The binder covers a patch on a Uma2 family endonuclease from Hymenobacter sp. BRD67, where a helix of mixed greasy and charged side chains lies beside a short strand and a polar loop. The binder is an antibody Fv, with a heavy chain (HC) and a light chain (LC). Every structure and binding verdict here comes from computation, and none from experiment.

Target sequence: MGKRYNSLSLAPTTAIEILSPTQALDLLITKIREFYFPAGVQSAWLIAPAVKSVYLFLPGQPAKVYGSGTLHDPITQFDVSLEALFK

Starting Fv: VH: QVQLVQSGAEVKKPGASVKVSCKASGFTSTSYFMHWVRQAPGQRLEWMGWIVLRSGKTIYDAKFQGRVTITRDTSASTAYMELSSLRSEDTAVYYCARNLNPILTGAVWGQGTLVTVSS VL: DIVMTQSPDSLAVSLGERATINCKSSQSIFSAMIGKNELAWYQQKPGQPPKLLIYWASTRASGVPDRFSGSGSGTDFTLTISSLQAEDVAVYYCKQDYNYDTFGGGTKVEIK

In silico complex, binder last:
Amino acid sequence: MGKRYNSLSLAPTTAIEILSPTQALDLLITKIREFYFPAGVQSAWLIAPAVKSVYLFLPGQPAKVYGSGTLHDPITQFDVSLEALFK
Amino acid sequence: QVQLVQSGAEVKKPGASVKVSCKASGFTSTSYFMHWVRQAPGQRLEWMGWIVLRSGKTIYDAKFQGRVTITRDTSASTAYMELSSLRSEDTAVYYCARNLNPILTGAVWGQGTLVTVSS
Amino acid sequence: DIVMTQSPDSLAVSLGERATINCKSSQSIFSAMIGKNELAWYQQKPGQPPKLLIYWASTRASGVPDRFSGSGSGTDFTLTISSLQAEDVAVYYCKQDYNYDTFGGGTKVEIK
């Protein structure tokens, strides 16, 4: 499922970041789409604790936003309950 | 080898604009960022923003939002930084720098362009 | 903004001795997305552009002598020059690129 690339010493197939209060969302989305995906990252999650939401990013697709229920990542086949994540 | 060559020094009056160019040689067509950084005399380096060369997407530091415009011409392998409404405190050396994949930070730097704003 | 604080402001070291430069960020700069601290070290000599020495806190850039090393994580970072050479006289800057980019104030290294 995941891809390996040499310069990141095995960059993760799925990358997860917790959005900090000072971190610009547009900046991070730009890094994901314009750098991380071309470098071999296959899915990315932005966790926004302040609004108890998770953004799922896949190459070539609009972001999916989860406010409740279960996030399914089709790249890794992971399922994560938002209730468990924000507990 | 990637090299960045910048346009020459400029002298400007307050209220004018300046546009500095940065031409890359050895540049390959991938998703790369070109940074712009300045350094006033005796001061620390100050990041102004970057552009994704493939798409033209820009991100600016809040200090320069509204005065800086970063652009590129992919056919000429050249990036540009334009700073408007110049003031004396904008006197600085202006650098371009680009990342190397997969490194996001500036790894290759231009020689610098001195911009002097005299009142 | 993430504030980067370097210490000391200046440092005088005898040839062949160790130089140690510290950099502290106002918040964590560890990116879970790439598994790295997004901290770089630059060397700048008078009249020259900065030169990248270290990225991801501890990875030497190509062509950088192995006497340069970086360490630390989270908020506390160190650049070490294990055996100072005459050509190492410069100002050294740390920079984070976790959230935008911010540079430290610089540390001037001189030969004692």

Numbering runs sequentially along each chain rather than following an antibody scheme. Binder residues carry HC or LC, and unmarked residues belong to the target. Each variant makes several swaps in the incumbent, the best design so far.

## Variant 1: The interface edge

The swaps are HC serine 31 to asparagine, HC asparagine 101 to aspartate and LC alanine 32 to glycine. HC Ser31 has no steady contact, HC Asn101 grazes Phe35, and the LC Ala32 backbone hydrogen-bonds to Glu17.

This is a better predicted binder and becomes the incumbent. HC Asp101 rests against Tyr5 and Ser7, LC Gly32 keeps the backbone bond, and LC Met33 reaches Ile16. The wider footprint may help, though no swap can be credited alone.

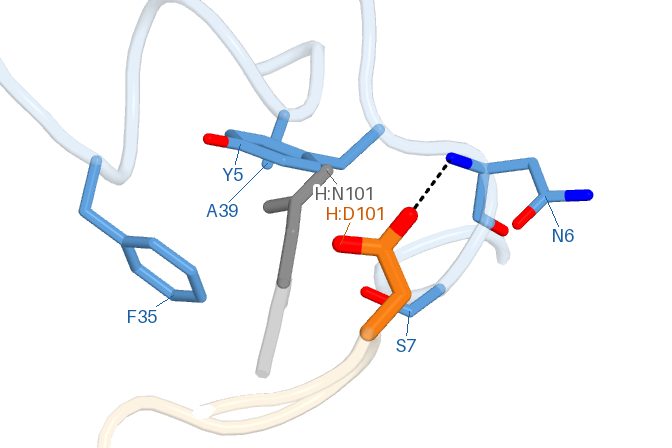
HC asparagine 101 to aspartate near Tyr5, Ser7 and Phe35, with the old side chain gray, the new one orange and target residues blue. Dashes in these pictures mark polar contacts in a single prediction; the text follows the consensus of the predictions, so the two can differ.

## Variant 2: Helix and loop

This variant takes HC tyrosine 32 to histidine, HC serine 55 to tyrosine, HC leucine 104 to valine and LC asparagine 99 to leucine. HC Tyr32 has no stable partner, HC Ser55 hydrogen-bonds to Glu34, and HC Leu104 lies against Lys31 and Phe35. LC Asn99 touches Gln23 and bonds to the backbone of Thr22 and Ala24.

It is predicted to bind far worse, with no reliable binding geometry. Leucine cannot supply those side-chain hydrogen bonds, which is one possible cause.

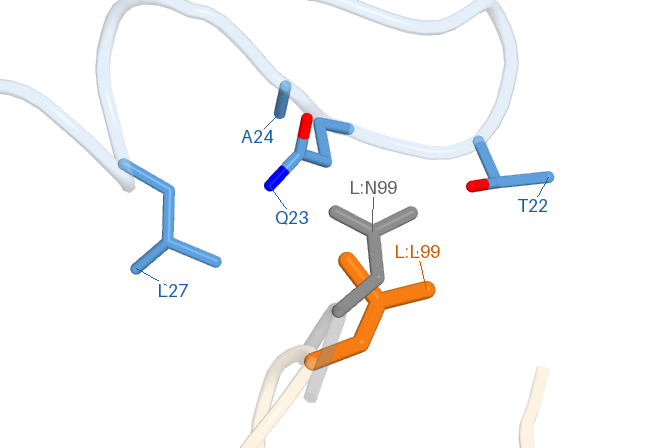
LC asparagine 99 to leucine beside Thr22, Gln23 and Ala24.

## Variant 3: Both CDR3 loops

Here HC tyrosine 32 goes to serine, HC proline 102 to lysine and LC tyrosine 98 to arginine. HC Pro102 brushes Ser7, Leu8 and Phe35, while HC Tyr32 is idle. LC Tyr98 hydrogen-bonds to Glu17, Gln23 and, through its backbone, Lys31.

The combination is predicted to be advantageous and takes over as incumbent. LC Arg98 forms a salt bridge with Glu17 while still bonding to Gln23, and LC Glu38 gains a hydrogen bond to Tyr36. The new HC residues touch little, so the charge pair is the likeliest explanation.

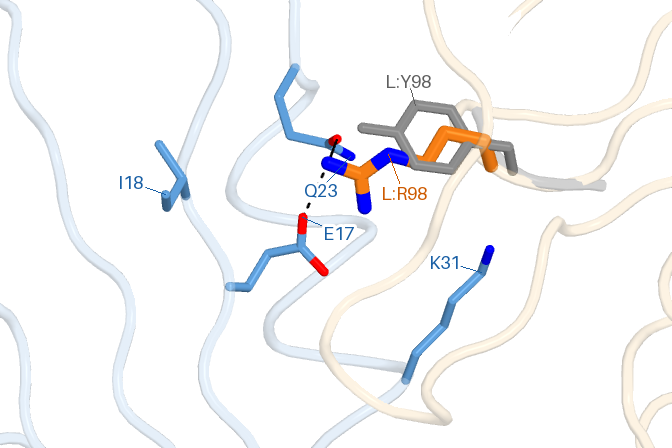
LC tyrosine 98 to arginine with Glu17, Ile18, Gln23 and Lys31.

## Variant 4: Between strand and helix

The changes are HC serine 55 to lysine, LC methionine 33 to phenylalanine and LC asparagine 99 to threonine. HC Ser55 bonds to Glu34 and LC Asn99 to the loop backbone. LC Met33 nestles among Ala15, Glu17, Ile32 and Tyr36.

The result is a poorer predicted binder. HC Lys55 pairs with Glu34 and LC Phe33 additionally reaches Leu28 and Leu46, but LC Thr99 loses both backbone bonds. That loss may outweigh the gains, or the rigid ring may fit less comfortably than methionine.

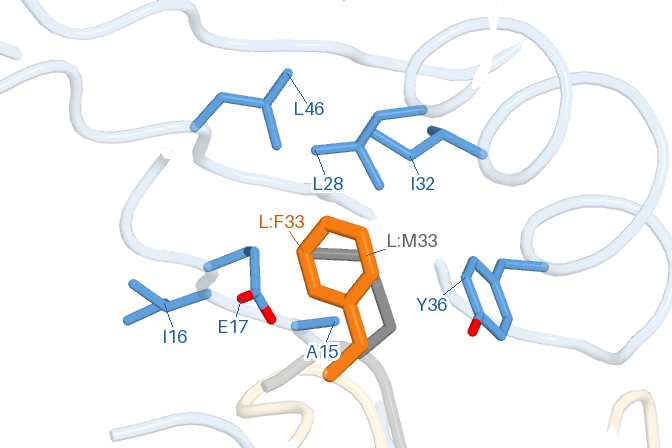
LC methionine 33 to phenylalanine among Ala15, Leu28, Ile32, Tyr36 and Leu46.

## Variant 5: Two positive charges

HC lysine 57 becomes serine, LC tryptophan 56 glutamine and LC arginine 98 glutamine. HC Lys57 pairs with Asp26 and touches Thr30, LC Arg98 pairs with Glu17, and LC Trp56 has no steady contact.

These swaps are predicted to be damaging. HC Ser57 finds no partner, and LC Gln98 makes only a backbone bond to Lys31. Losing both salt bridges probably matters, even though LC Glu38 forms one with Lys31.

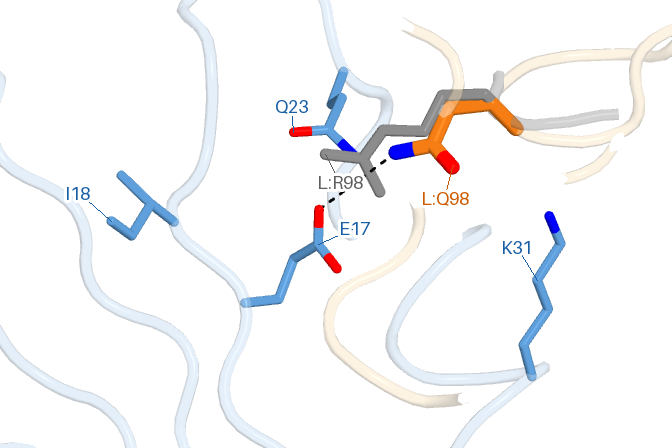
LC arginine 98 to glutamine near Glu17, Gln23 and Lys31.

## Variant 6: Three separate sites

This set takes HC lysine 57 to tyrosine, LC methionine 33 to aspartate and LC asparagine 99 to methionine. The originals engage Asp26, the Ile32 and Tyr36 pocket, and the loop backbone, respectively.

The design is a far poorer predicted binder and settles into no trustworthy pose. Aspartate in a greasy pocket beside negative Glu17 is a plausible culprit, but the other swaps also remove bonding groups.

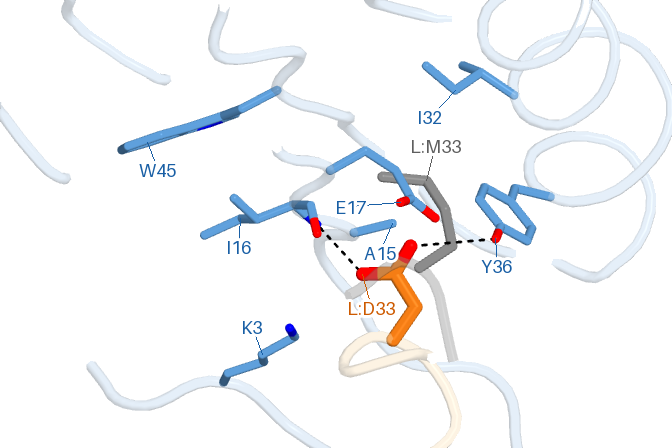
LC methionine 33 to aspartate near Ala15, Glu17, Ile32 and Tyr36.

## Variant 7: Revisiting starting residues

Three swaps restore starting residues: HC asparagine 31 to serine, LC glycine 32 to alanine and LC arginine 98 to tyrosine. A fourth takes LC asparagine 99 to serine. HC Asn31 skims the helix end, LC Gly32 and LC Arg98 engage Glu17, and LC Asn99 holds the loop.

The variant is predicted to bind worse. LC Tyr98 offers hydrogen bonds but no salt bridge, and LC Ser99 only grazes the loop, perhaps being too short to bond with it.

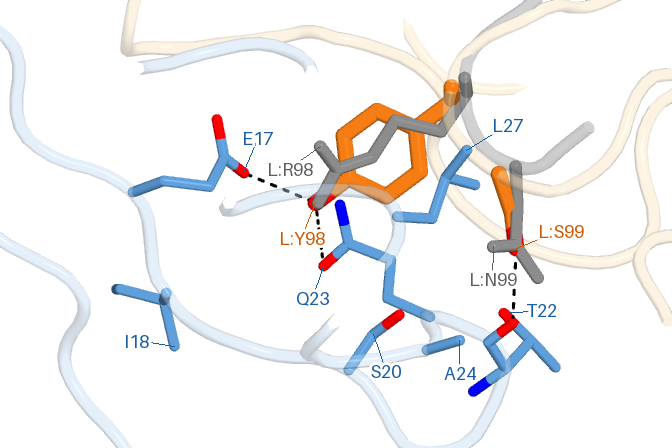
LC arginine 98 to tyrosine and LC asparagine 99 to serine, with Glu17, Thr22, Gln23 and Ala24.

## Variant 8: Around Phe35

The swaps are HC asparagine 31 to isoleucine, HC phenylalanine 33 to threonine, HC leucine 104 to phenylalanine and LC aspartate 97 to glycine. HC Asn31 makes glancing contacts, HC Phe33 covers Glu34 and Phe35, and HC Leu104 covers Lys31 and Phe35. The LC Asp97 backbone bonds to Lys31.

Together they are predicted to be severely damaging. HC Ile31 gains Pro38 and LC Gly97 keeps its bond, but HC Thr33 loses the helix and HC Phe104 loses Lys31. Thinner packing on the helix is the likely cost.

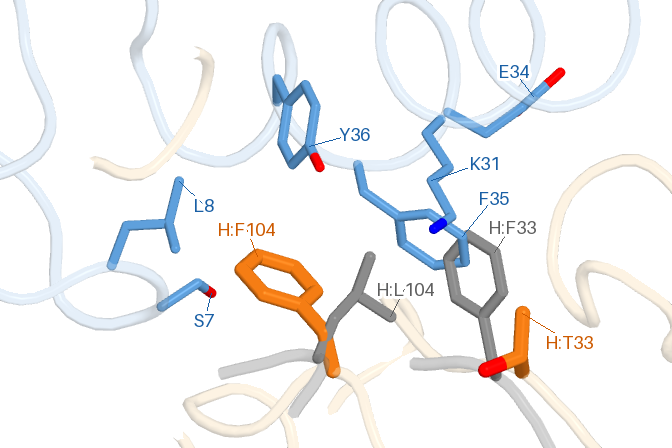
HC leucine 104 to phenylalanine and HC phenylalanine 33 to threonine, near Lys31, Glu34 and Phe35.

## Variant 9: Aliphatic side chains

HC isoleucine 103 goes to leucine, LC glycine 32 to alanine and LC arginine 98 to leucine. The first brushes Phe35, and the other two engage Glu17.

This design is predicted to bind much worse. The first two swaps change little, while LC Leu98 loses Glu17 and Gln23 and makes just a backbone bond to Lys31. A hydrocarbon side chain seems ill suited to those polar partners.

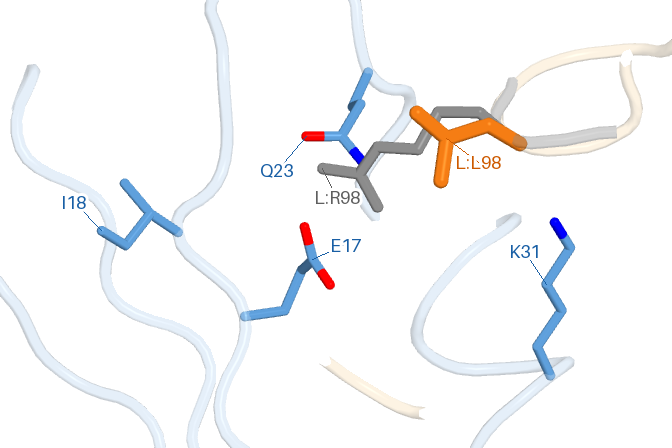
LC arginine 98 to leucine beside Glu17, Gln23 and Lys31.

## Variant 10: Two valines and a leucine

Here HC asparagine 31 becomes valine, LC methionine 33 valine and LC tryptophan 56 leucine. Of the originals, only LC Met33 is firmly engaged, in its pocket.

A much poorer predicted binder results. HC Val31 meets Phe35 and Pro38, and LC Leu56 grazes Leu8. LC Val33 keeps Ala15 and Tyr36 but no longer reaches Ile32, suggesting an underfilled pocket.

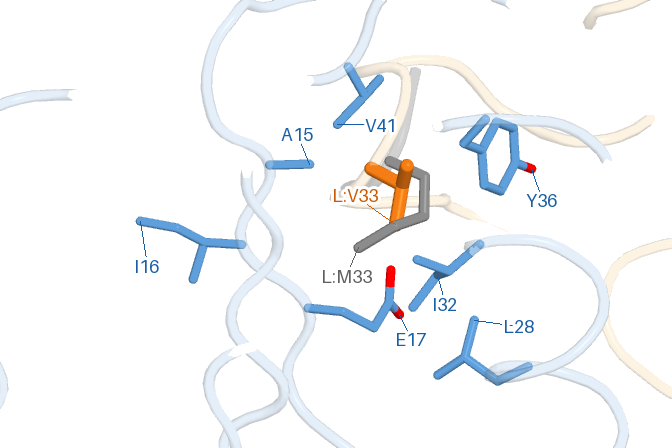
LC methionine 33 to valine among Ala15, Ile32 and Tyr36.

## Variant 11: Across three CDRs

The changes are HC arginine 54 to tyrosine, LC isoleucine 34 to valine, LC glycine 35 to asparagine and LC asparagine 99 to aspartate. HC Arg54 pairs with Glu34, LC Ile34 touches Tyr36, LC Gly35 skims Tyr5, and LC Asn99 bonds to the backbone of Thr22 and Ala24.

The variant is predicted to bind better and becomes the incumbent. LC Val34 keeps Tyr36, LC Asn35 brushes Pro12, and LC Asp99 retains Gln23 and the Ala24 bond. HC Tyr54 gives up the salt bridge, so these contacts do not explain the gain.

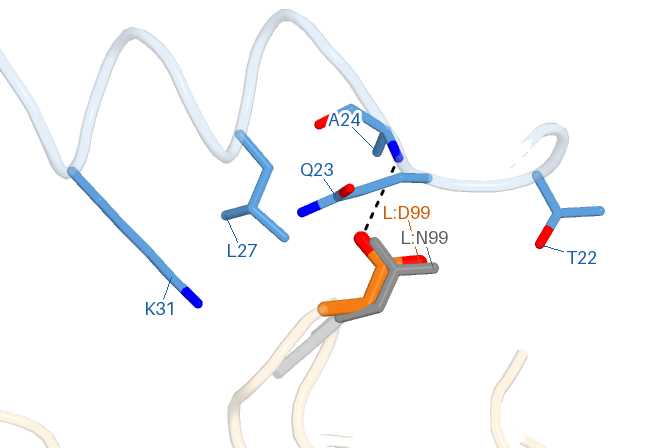
LC asparagine 99 to aspartate beside Thr22, Gln23 and Ala24.

## Variant 12: Near Glu17 and Phe35

This variant takes HC isoleucine 103 to valine, HC leucine 104 to isoleucine, LC glycine 32 to tyrosine and LC arginine 98 to lysine. HC Ile103 now touches Leu10, HC Leu104 sits on the helix, and LC Gly32 bonds to Glu17. LC Arg98 links Glu17, Gln23 and the Ile18 backbone.

It is a far poorer predicted binder. HC Ile104 keeps its partners and LC Tyr32 adds packing on the strand, but contacts with Leu10 and Ala39 vanish. LC Lys98 preserves the salt bridge yet loses the Ile18 bond, so charge alone may not replace arginine's branched hydrogen-bonding group.

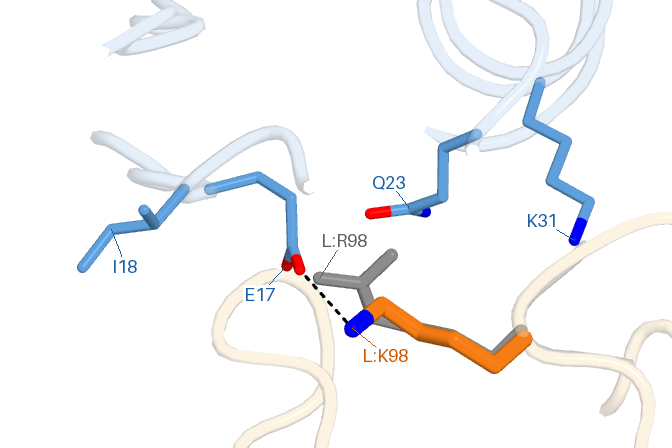
LC arginine 98 to lysine with Glu17, Ile18 and Gln23.

## Variant 13: Aromatic rings

HC leucine 104 and LC methionine 33 both go to phenylalanine, LC valine 34 to leucine and LC aspartate 97 to tyrosine. HC Leu104 and LC Asp97 contact Lys31, while the other two flank Tyr36.

The set is predicted to be highly damaging. LC Phe33 reaches deeper, to Leu28, Ala44 and Leu46, but HC Phe104 loses Lys31 and LC Arg98 loses its bonds to Ile18 and Gln23. The added bulk may shift neighbors out of position.

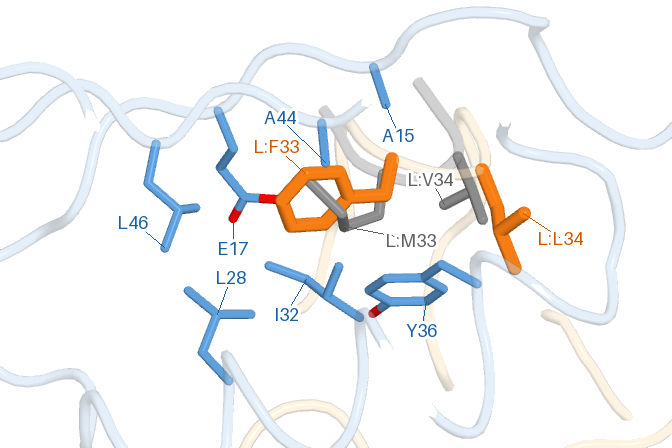
LC methionine 33 to phenylalanine and LC valine 34 to leucine, near Leu28, Ile32, Tyr36 and Leu46.

## Variant 14: An isomer and two bystanders

The swaps are HC leucine 104 to isoleucine, LC isoleucine 29 to valine and LC asparagine 37 to tyrosine. Only HC Leu104 steadily touches the target, at Lys31 and Phe35.

The variant is predicted to bind worse. HC Ile104 keeps both partners, but HC Lys102 loses Ala39 and HC Ile103 loses Leu10. Branching nearer the backbone may disturb this loop, though the LC swaps could act indirectly.

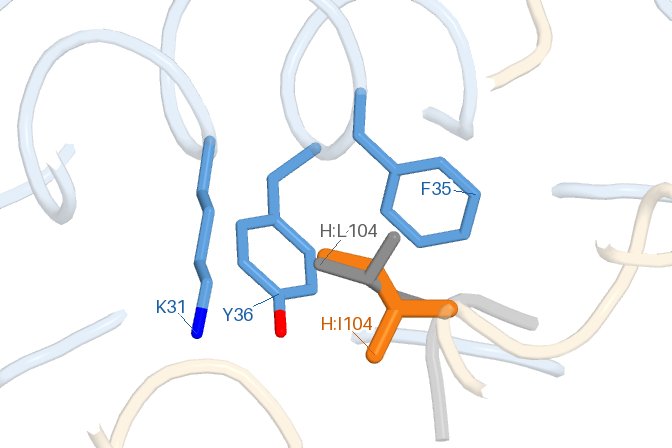
HC leucine 104 to isoleucine against Lys31, Phe35 and Tyr36.

## Variant 15: Glu17 and Leu27

HC isoleucine 59 becomes arginine, LC serine 31 glycine and LC arginine 98 phenylalanine. HC Ile59 rests on Leu27 and Thr30, and both LC side chains bond to Glu17.

The predicted binding is far worse, and no dependable pose emerges. Removing two partners of Glu17 while placing a charge beside Leu27 could account for it.

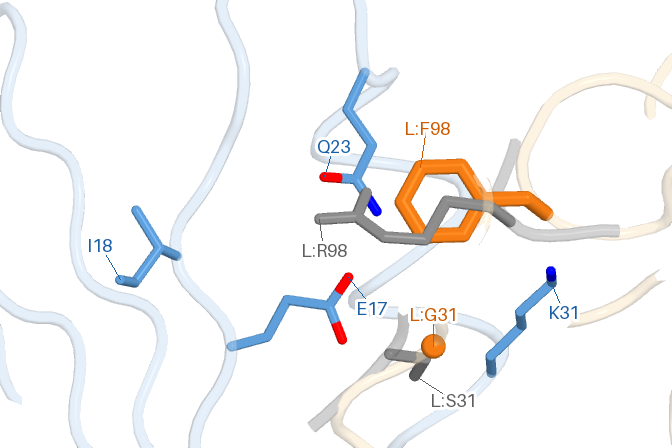
LC arginine 98 to phenylalanine and LC serine 31 to glycine, near Glu17, Ile18 and Gln23.

## Variant 16: CDR-H2 and CDR-L3

This set takes HC tryptophan 50 to phenylalanine, HC lysine 57 to proline and LC arginine 98 to asparagine. HC Trp50 lies on Leu27 and Lys31, and the other two form salt bridges with Asp26 and Glu17, respectively.

It is a poorer predicted binder. HC Phe50 keeps Leu27, HC Pro57 meets Glu34, and LC Asn98 makes only faint contacts. As in variant 5, the two missing salt bridges are a likely reason.

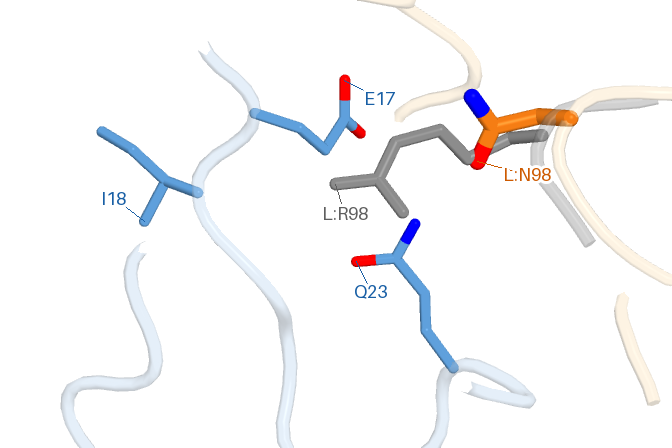
LC arginine 98 to asparagine near Glu17, Ile18 and Gln23.

## Variant 17: Charged side chains

HC lysine 57 goes to arginine, LC aspartate 99 to glutamate and LC tyrosine 100 to glutamate. HC Lys57 holds Asp26 and Thr30, LC Asp99 bonds to the Ala24 backbone, and LC Tyr100 covers Ala24 and Leu27.

These swaps are predicted to be strongly damaging. HC Arg57 switches from Asp26 to Glu34, LC Glu99 bonds to Ser20, Thr22 and Gln23 instead, and LC Glu100 retains only Leu27. The new bonds apparently fail to make up for lost partners and a charge on a greasy surface.

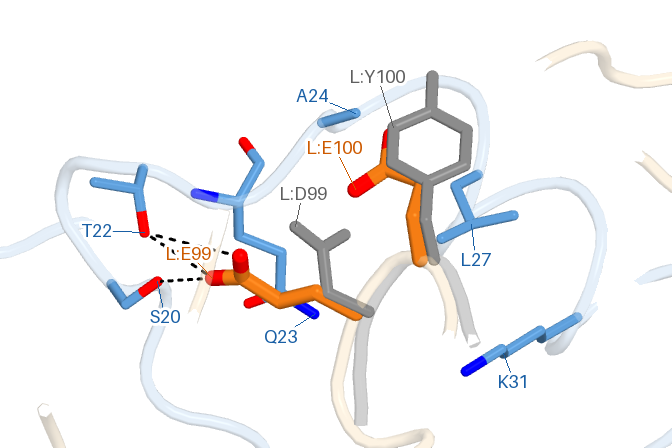
LC aspartate 99 and LC tyrosine 100, each to glutamate, near Ser20, Thr22, Gln23, Ala24 and Leu27.

## What the target wants

The best design is variant 11, which also carries the swaps of variants 1 and 3. It is a far better predicted binder than the start, with moderate confidence in its modelled interface.

Final Fv: VH: QVQLVQSGAEVKKPGASVKVSCKASGFTSTNSFMHWVRQAPGQRLEWMGWIVLYSGKTIYDAKFQGRVTITRDTSASTAYMELSSLRSEDTAVYYCARNLDKILTGAVWGQGTLVTVSS VL: DIVMTQSPDSLAVSLGERATINCKSSQSIFSGMVNKNELAWYQQKPGQPPKLLIYWASTRASGVPDRFSGSGSGTDFTLTISSLQAEDVAVYYCKQDRDYDTFGGGTKVEIK

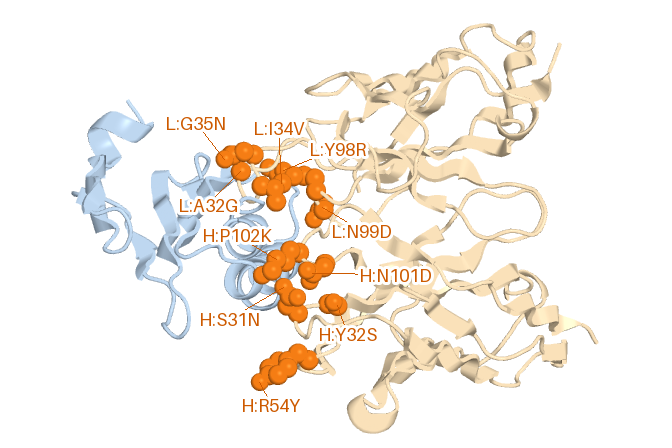
The final complex, with the target pale blue, the binder pale orange and side chains that differ from the start as orange spheres.

Since no swap is tested alone, these preferences are inferences. On the polar side, the predictions favor arginine at LC 98 to link Glu17, Ile18 and Gln23, with LC Ser31 and the LC Gly32 backbone also holding Glu17. They favor aspartate or asparagine at LC 99 for the loop backbone, and lysine at HC 57 for Asp26.

On the greasy side, they favor flexible methionine at LC 33 against Ile32 and Tyr36, with leucine at HC 104 and phenylalanine at HC 33 on Phe35. HC Trp50, HC Ile59 and LC Tyr100 cover Leu27.

The predictions argue against putting charges on these hydrophobic patches, removing the partners of Glu17 and Asp26, or resizing LC 33 and HC 104. Even similar-looking swaps appear in poorer predicted binders, and extra contacts are no guarantee of a better one.